# Fitting a nanobody to a DUF3224 protein

How does a nanobody get a grip on a set of strands bordered by loops rich in glycine and proline? The strands offer greasy side chains, the loops offer exposed backbone, and every polar group that is buried must give up its water. That was the problem posed by our target, a DUF3224 domain-containing protein from Actinomycetota, or possibly one domain of it. Nothing here was measured: all structures and all effects on binding came from computation.

The target sequence: MPSLAKSSFTIDNRDNTPVEWNGGPMTRARWTKTFTGELTGTSVVELILLGPDGDGPAIYLGVERFDCELAGRKGGFLLIHSASMLGEAHEASWTIVPGSGTGELAGLSGRGEITPEHDLILHYDLEE

The starting nanobody: EVQLVESGGGLVQAGGSLRLSCVASGITVGLLAMAWYRQPPGNERDWVATIYGTKLDYADSVKGRFTVSRDNAKNTLYLQMNSLEPEDTATYYCWDFFEQIWGQGTLVTVSS

Predicted structure:
């Protein structure tokens, strides 16, 4: 049974850089975040944001590194963001990278989601 | 700070019309991929319409009645709602794909 952790966050800094791309507007971004709630700590996410070119899709890709405390355990992990939108269809996933857990979070796995209230919910497992 | 603020909601009789606005501030990527959602009382948020690039897509339940448009000079997304039905009663939200952010919503009540 996966555990749940719900956390609020702020994006403290948005460093966005437009990038030349043949096939729609592209932005490289680095955002920093602070989390409060059941996960507390900070993160940095590196992002590629690709806007649509004509009828093509919009794309959001990221790798986010956490430095945090989760369920009383201190450490870090990586979260991969992958989202796309094309018309009514959109897909989004936030995945804890297996093997990325550090410190007391070694063995962490699972996934995330963003609520409409803009909270992060982690569905996670820790191997004993 | 990036914010989306919806307005234009209110009480309207069935068959009536409303125009909702979503004003975006602090957006650095532009109004390139945005959507309208609605949340009927006691239910989950449902997709209504999407604007991305030059394309518009609508949920089947609103096709022909609702129209999305945008004004890039004003950083504003619009939802024109015609032929409103009681089933359209909901809090309407705009959403930006790239910022992954929701507005606070505007309530639309359609009386029979």
């Amino acid at each position: 049974m996966p555990s749940l952790a719900k956390s609020s966050f702020t994006i403290d800094n948005r460093d966005n850089t437009p990038v030349e791309w043949n096939g729609g507007p592209m932005t490289r971004a680095r955002w920093t975040k602070t989390f409060t709630g059941e996960l507390t700590g900070t993160s940095v996410v590196e992002l590629i944001l690709l806007g649509p070119d004509g009828d093509g899709p919009a794309i959001y890709l990221g790798v986010e590194r956490f430095d945090c405390e989760l369920a009383g355990r201190k450490g870090g992990f990586l979260l991969i963001h992958s989202a796309s939108m094309l018309g009514e269809a959109h897909e989004a996933s936030w995945t804890i990278v297996p093997g990325s857990g550090t410190g007391e979070l070694a063995g962490l796995s699972g996934r995330g989601e963003i609520t409409p209230e803009h909270d992060l919910i982690l569905h996670y497992d820790l191997e004993e | 700070e990036v914010q989306l603020v919806e307005s234009g909601g209110g009480l309207v009789q069935a068959g009536g019309s409303l125009r909702l606005s979503c004003v975006a501030s602090g957006i650095t990527v532009g109004l390139l991929a945005m959507a309208w959602y609605r949340q009927p009382p006691g239910n989950e948020r449902d997709w209504v319409a999407t604007i991305y690039g030059t394309k518009l897509d609508y949920a089947d339940s609103v096709k022909g009645r609702f129209t999305v448009s945008r004004d890039n000079a004003k950083n504003t997304l619009y939802l024109q709602m015609n032929s409103l039905e009681p089933e359209d009663t909901a809090t309407y939200y705009c959403w930006d794909f790239f910022e992954q952010i929701w507005g606070q919503g505007t309530l639309v009540t359609v009386s029979s």

Residues are numbered sequentially along each chain, without an antibody numbering scheme. A script chose the replacements, and each trial was built on and compared with the current lead, initially the starting nanobody.

## Trial 1: L32I

We begin in the binder's CDR1, where L32 rested against the target's P25. The model said that L32I left the interface intact, so the lead stood. The isoleucine lay against target P52 instead, apparently trading one small nonpolar contact for another.

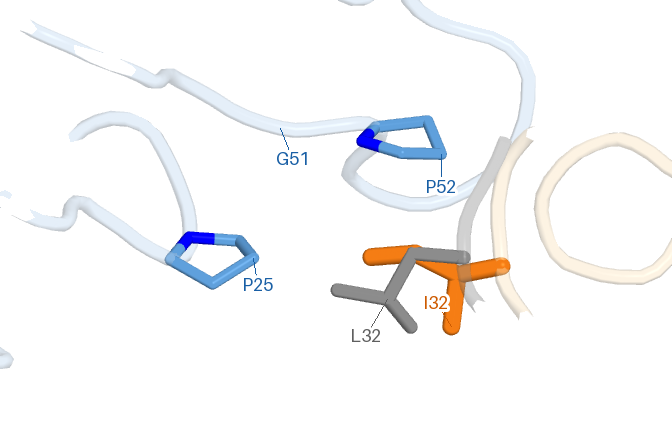
L32I near target P25, G51 and P52, with the old side chain in gray, the new one in orange and the target's residues in blue. Throughout, dashed lines are the polar contacts of just the one model drawn; the description keeps to bonds found in a majority of the models.

## Trial 2: L32Y and Y52F

L32Y enlarged that same side chain, while Y52F removed a hydroxyl in CDR2. Binder Y52 had packed against target P52, L86 and G87 and hydrogen-bonded to the G87 backbone. This variant was predicted to be less able to bind, and was dropped. It could not be placed reliably on the target. Losing the hydrogen bond may have mattered, but the two replacements cannot be separated.

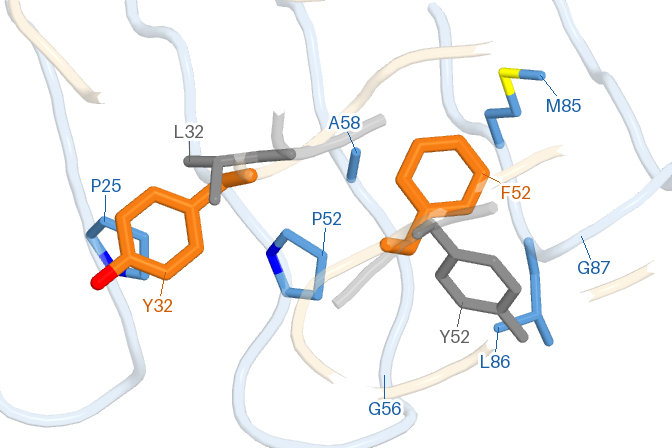
L32Y and Y52F, with target residues including P25, P52, L86 and G87.

## Trial 3: G53F

G53F put a ring on a CDR2 glycine that only grazed target P52. Against the current lead, the computed outcome was a loss. No trustworthy bound structure emerged. Perhaps the ring lacked room, or the loop needed glycine's flexibility.

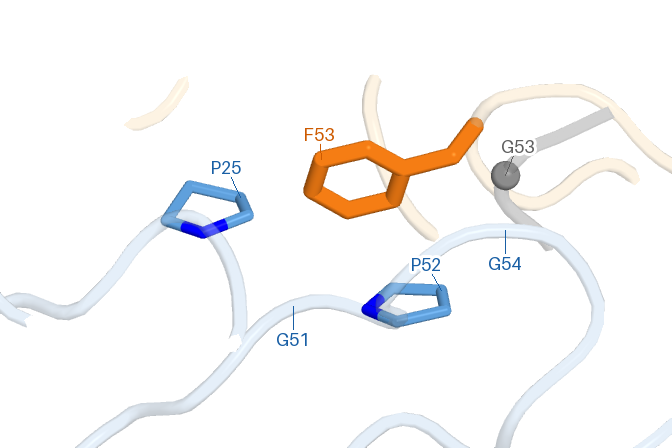
G53F beside target P25, G51, P52 and G54.

## Trial 4: F98H

Now to CDR3, where binder F98 lay across target L49, L50, G51 and A58. According to the model, F98H neither strengthened nor weakened the interface, and it was not kept. Histidine still met both leucines and hydrogen-bonded to the G51 backbone. Binder T54 and E99 gained hydrogen bonds too, while binder R45 left target P116. New polar contacts seem to have balanced the lost packing.

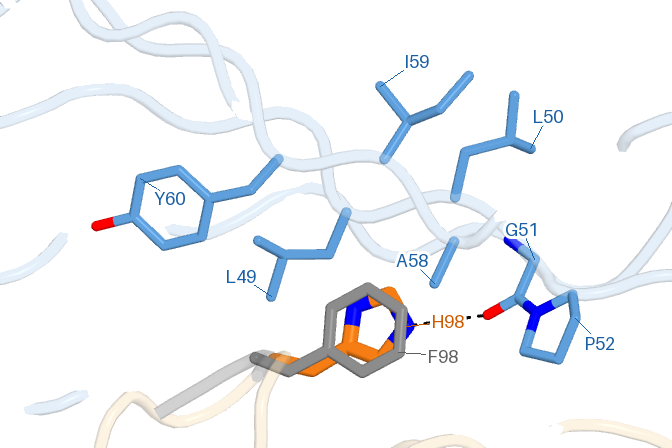
F98H among target residues including L49, L50, G51 and A58.

## Trial 5: T54K

T54K placed a positive charge in CDR2, where threonine had brushed target G54. The variant was expected to bind about as well, so the lead stayed. Although the target's loop carries aspartates, the lysine found no lasting partner and probably remained in water.

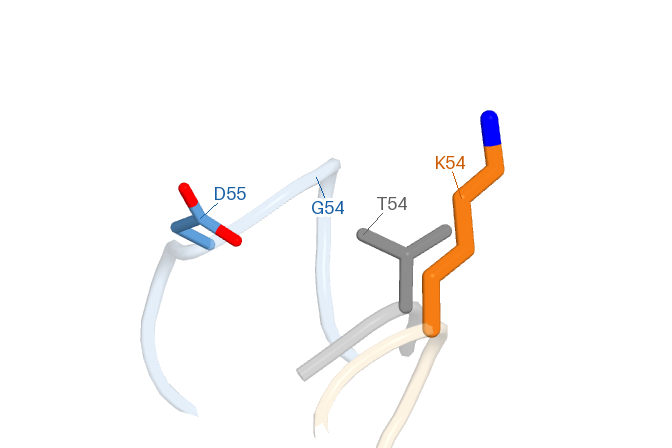
T54K near target G54 and D55.

## Trial 6: I101S

Binder I101, in CDR3, made only glancing contact with target H118. For I101S, the predicted result was a wash, and the lead was unchanged. Serine was just as peripheral, while binder T28 and V29 picked up target L49. In this pose, the isoleucine seemed to contribute little.

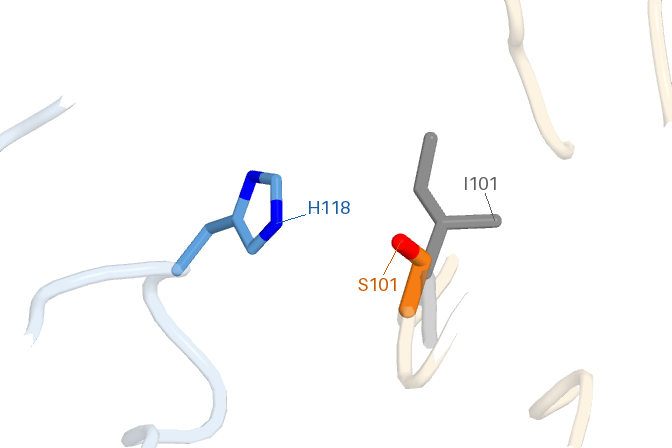
I101S beside target H118.

## Trial 7: F98S

F98S removed the binder ring that covered target L49, L50, G51 and A58. The model found the interface about as strong as before, and the replacement was not adopted. Serine scarcely reached target W31 and Y60, and binder T28 lost its hydrogen bond to target N16. However, binder L32 now met target L49, and binder Q100 met target W94, which may have compensated.

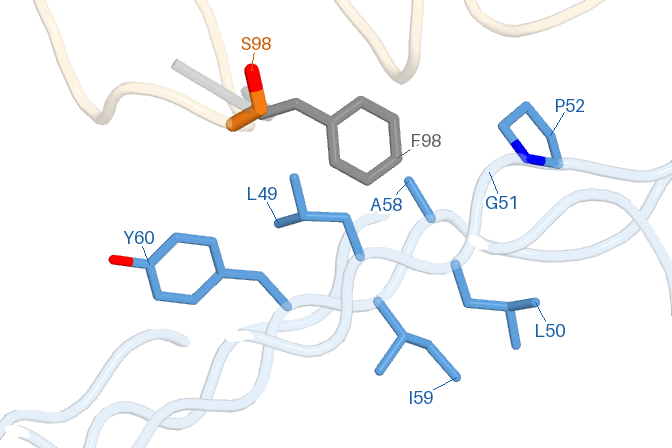
F98S with target residues including L49, L50, A58 and Y60.

## Trial 8: L32F and F97Q

L32F replaced the leucine touching target P25. F97Q replaced a CDR3 ring that sat against target A58, I59, Y60, A83, S84 and M85. The pair was predicted to leave the binder far less able to bind, and was discarded. The model found no dependable pose. Putting an amide on that largely nonpolar patch was the obvious suspect, though this trial did not isolate it.

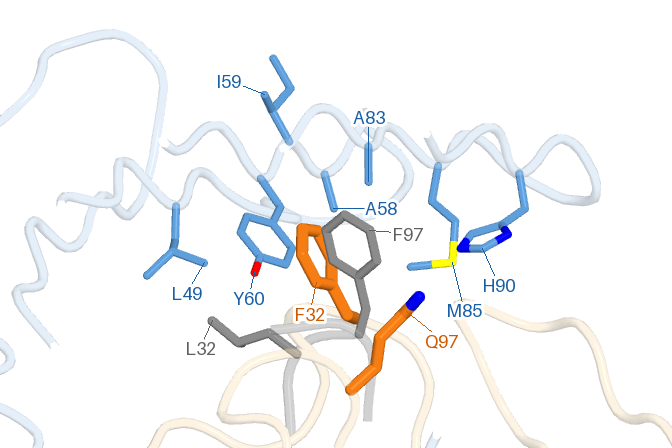
L32F and F97Q, with target residues including L49, A58, Y60 and M85.

## Trial 9: Y52F and F97D

Here Y52F altered the tyrosine bonded to the target's G87 backbone, and F97D put a charge in place of the ring on the Y60 and M85 patch. The computed outcome was a large loss, and the lead stood. The binder's position was again uncertain. Burying a carboxylate is costly, but either replacement could have contributed.

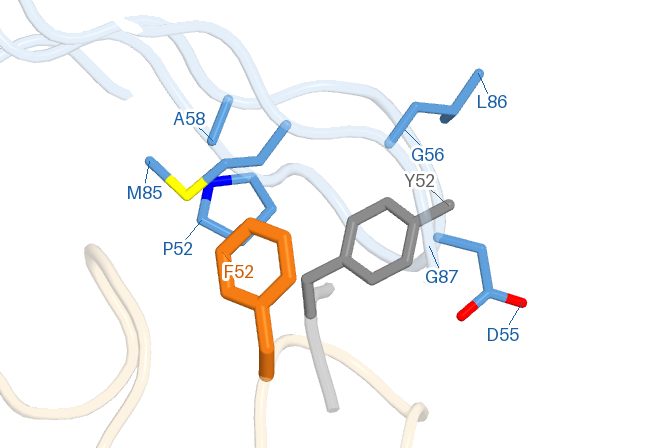
Y52F with target residues including P52, M85, L86 and G87.

## Trial 10: F98I

F98I offered target L49, L50, G51 and A58 a branched aliphatic side chain in place of the binder's ring. The model said this weakened the interface, so it was set aside. No convincing pose remained. Since histidine and serine had both been tolerated, greasiness was evidently not the requirement. Branching next to the backbone may have disturbed CDR3.

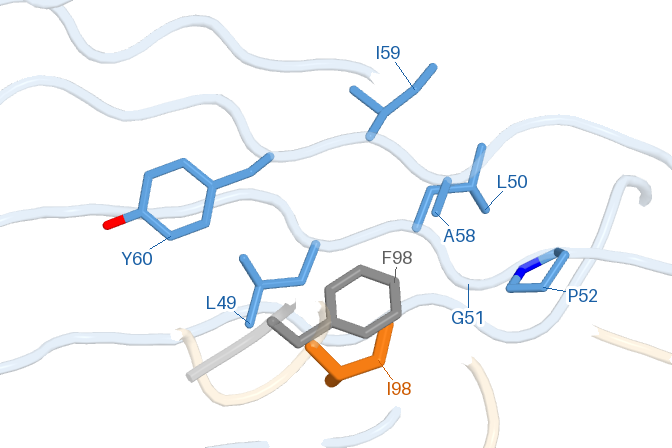
F98I among target residues including L49, L50, G51 and A58.

## Trial 11: D57Q

D57Q neutralized a CDR2 residue that touched target G87. The variant was predicted to be just as able to bind, and was not kept. Glutamine reached target E88, binder Y52 moved its hydrogen bond from target G87 to G56, and binder T50 left target M85. The contacts seemed to shuffle without net benefit.

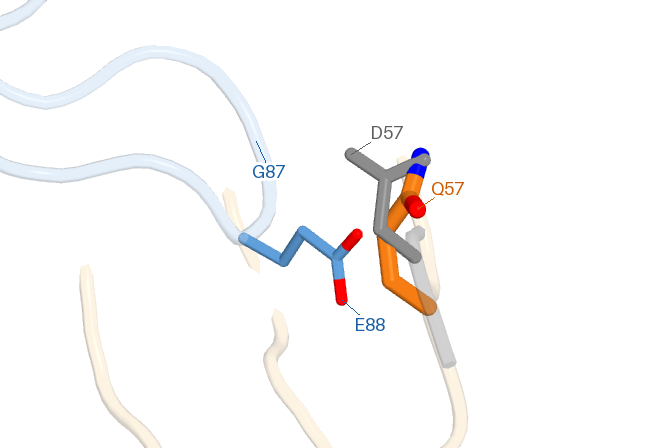
D57Q beside target G87 and E88.

## Trial 12: V29S and Y52K

V29S changed a CDR1 valine that skimmed target T27 and L49. Y52K replaced the tyrosine that contacted target P52, L86 and G87. The computed outcome was a gain, and this pair became the current lead.

The serine had no steady contact. The lysine lay along target P52, G56, P57 and L86 and hydrogen-bonded to the backbone of D55 and G56, while binder L32 gained target P52. A flexible chain ending in an amine plausibly suits a loop of exposed carbonyls, although neither replacement was tested alone.

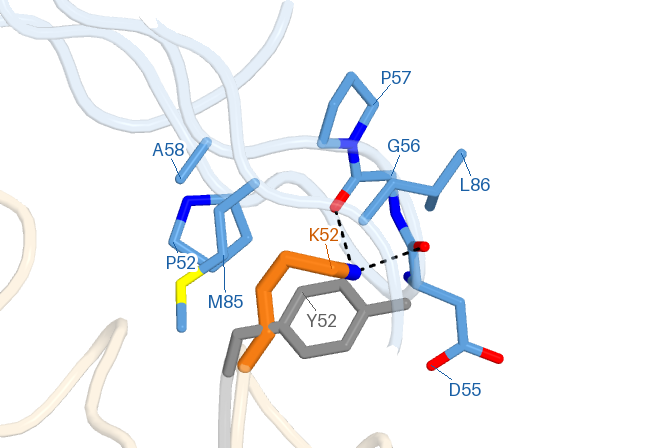
Y52K with target residues including P52, D55, G56 and P57.

## Trial 13: F97Y

F97Y added just a hydroxyl to the binder ring seated against target A58, I59, Y60, A83, S84, M85 and, in this lead, H90. The model said it greatly weakened the interface, and the lead stayed. The complex could no longer be modelled with confidence. The site probably had neither room nor a partner for the hydroxyl.

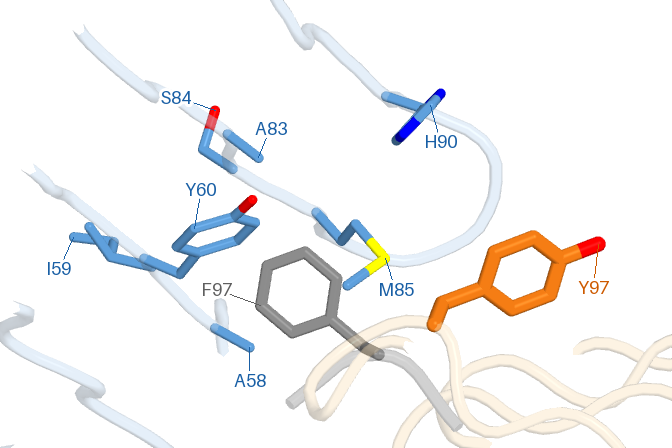
F97Y with target residues including A58, Y60, A83, M85 and H90.

## Trial 14: L31V

L31V shortened a CDR1 side chain that had no consistent contact with the target. The variant was predicted to be better able to bind, and took over as the current lead.

Valine packed against target P25, and the backbone of binder S29 hydrogen-bonded to target T27. Binder K52 exchanged its bond to target D55 for one to G54, and its packing on L86 for A58, while binder L32 left target P52. The smaller side chain may have let CDR1 settle closer.

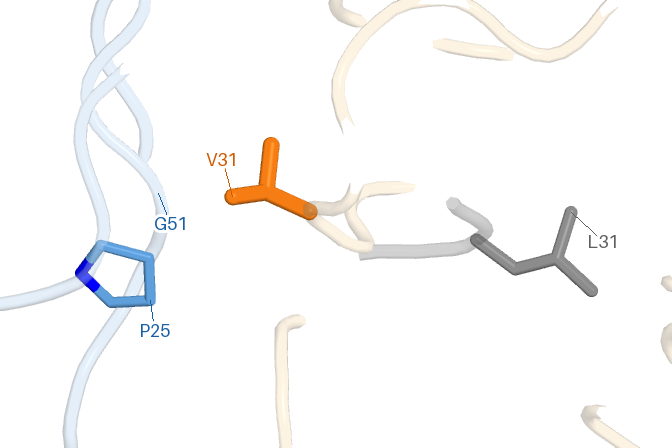
L31V near target P25 and G51, with the old binder laid onto the new pose.

## Trial 15: L32F

L32F now came alone, at a point when binder L32 had no stable contact with the target. The predicted result was a gain, and it was carried into the current lead. Phenylalanine made no steady contact either, but neighbouring binder V31 reached target L49. The ring may have shaped CDR1 indirectly; the contacts alone do not settle it. This also strengthened the suspicion against F97Q in trial 8, although the background differed.

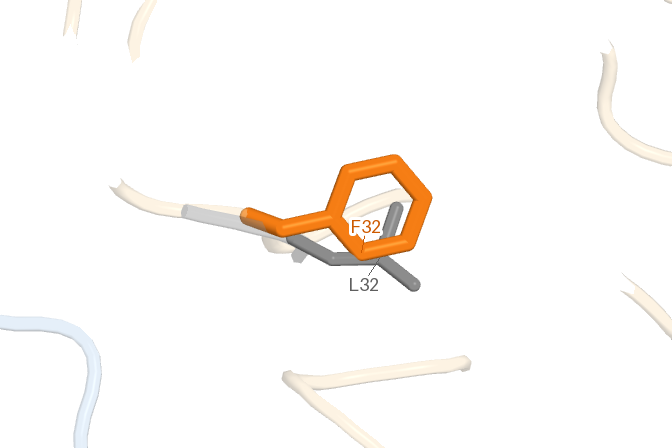
L32F, with no target residue close enough to be drawn.

## Trial 16: F98S and I101S

F98S and I101S came together in CDR3. In the current lead, binder F98 covered target L49, L50, G51, A58 and Y60, and binder I101 packed against target H118. The model judged the interface much weaker, and the pair was dropped.

S98 hardly touched the target, while S101 hydrogen-bonded to H118. Binder V31 shifted from target P25 to L50, and binder T28 and K52 each lost a hydrogen bond. Both replacements had been neutral in the starting design, so either their costs compounded or the newer pose depended more on these side chains.

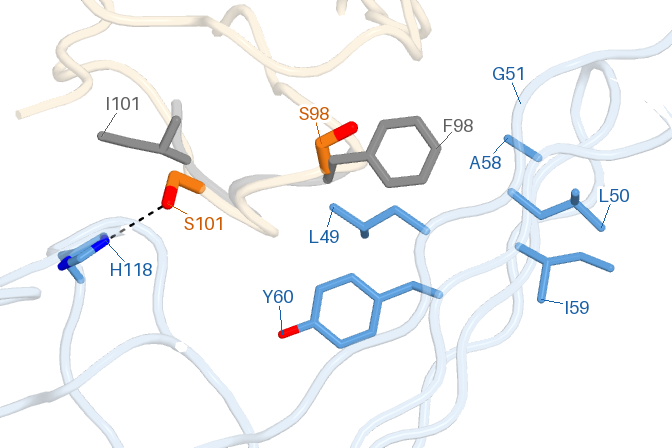
F98S and I101S, with target residues including L49, L50, Y60 and H118.

## Trial 17: E99L

Binder E99, in CDR3, formed a salt bridge with target R14, packed against W31 and made a backbone hydrogen bond to H118. E99L was predicted to leave the binder less able to bind, and was not retained. Leucine kept only the W31 contact, and binder T28 and V31 lost their links to target N16 and L49. Packing apparently could not make up for the charge pair.

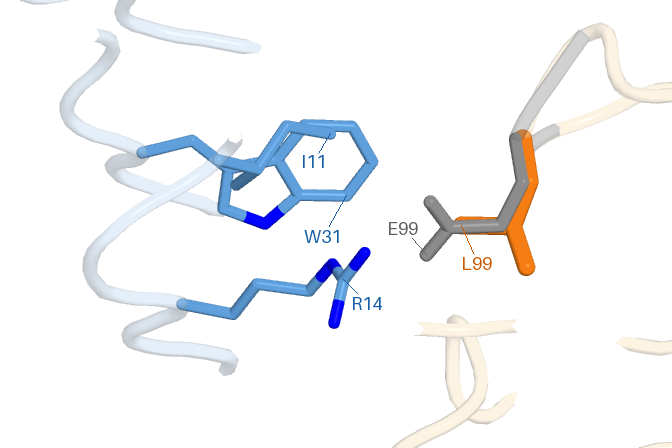
E99L with target I11, R14 and W31.

## Trial 18: W95I

W95I shrank a CDR3 tryptophan that rested on target M85 and H90. The computed outcome was a heavy loss, leaving the lead in place. Isoleucine scarcely reached M85, binder T50 left target G87, and binder K52 traded two hydrogen bonds to the target's backbone for packing. The broad indole probably both covered this patch and helped position CDR2.

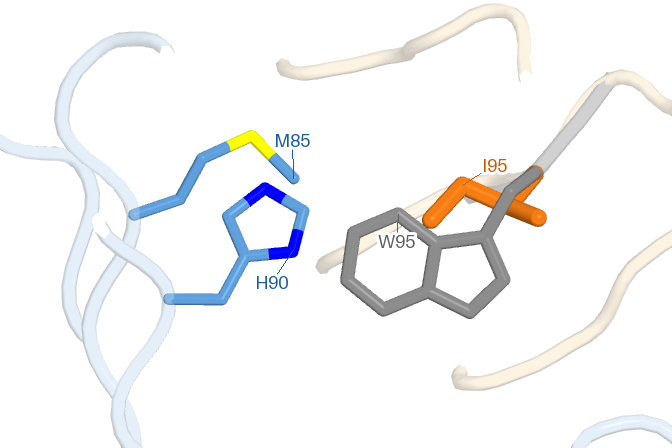
W95I beside target M85 and H90.

## Trial 19: F97H

F97H put a smaller, polar ring where the binder's phenylalanine met target A58, I59, Y60, A83, S84, M85 and H90. The model said it severely weakened the interface, and it was discarded. No reliable pose was found. Every substitute tried here had brought polar atoms, suggesting that this patch favored a wholly nonpolar ring.

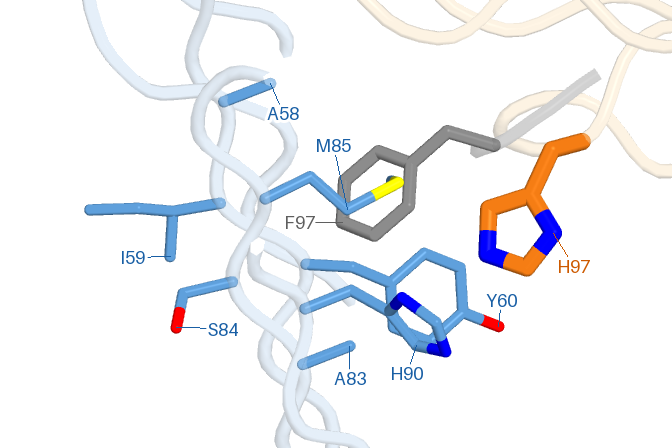
F97H with target residues including A58, Y60, A83, M85 and H90.

## What this target wants from a binder

The best design came from trial 15 and carried V29S, L31V, L32F and Y52K. It was predicted to bind far better than the start, though its modelled interface was only moderately confident.

Its sequence: EVQLVESGGGLVQAGGSLRLSCVASGITSGVFAMAWYRQPPGNERDWVATIKGTKLDYADSVKGRFTVSRDNAKNTLYLQMNSLEPEDTATYYCWDFFEQIWGQGTLVTVSS

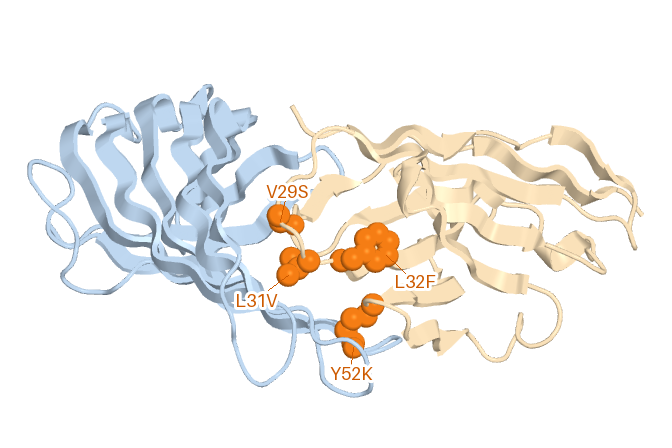
The whole final complex, with the target in pale blue, the binder in pale orange and side chains that differ from the start as orange spheres.

The predictions favor an aromatic core in CDR3: binder F97 on the target patch around A58, Y60, A83 and M85, and binder W95 over target M85 and H90. Beside them, they favor an acid at binder position 99, paired with target R14. Binder F98, on target L49 and L50, was more negotiable, but is best kept along with I101.

Around that core, the predictions favor a compact valine at binder position 31, against target P25 and L49, with phenylalanine next door at 32. They also favor lysine at binder position 52, bonding to the backbone of the target's loop from P52 to G56, though it was only ever introduced alongside serine at 29.

They argue against polar groups at binder position 97, a smaller side chain at 95, isoleucine at 98, a bulky ring at 53, losing the charge at 99, and trimming 98 and 101 together.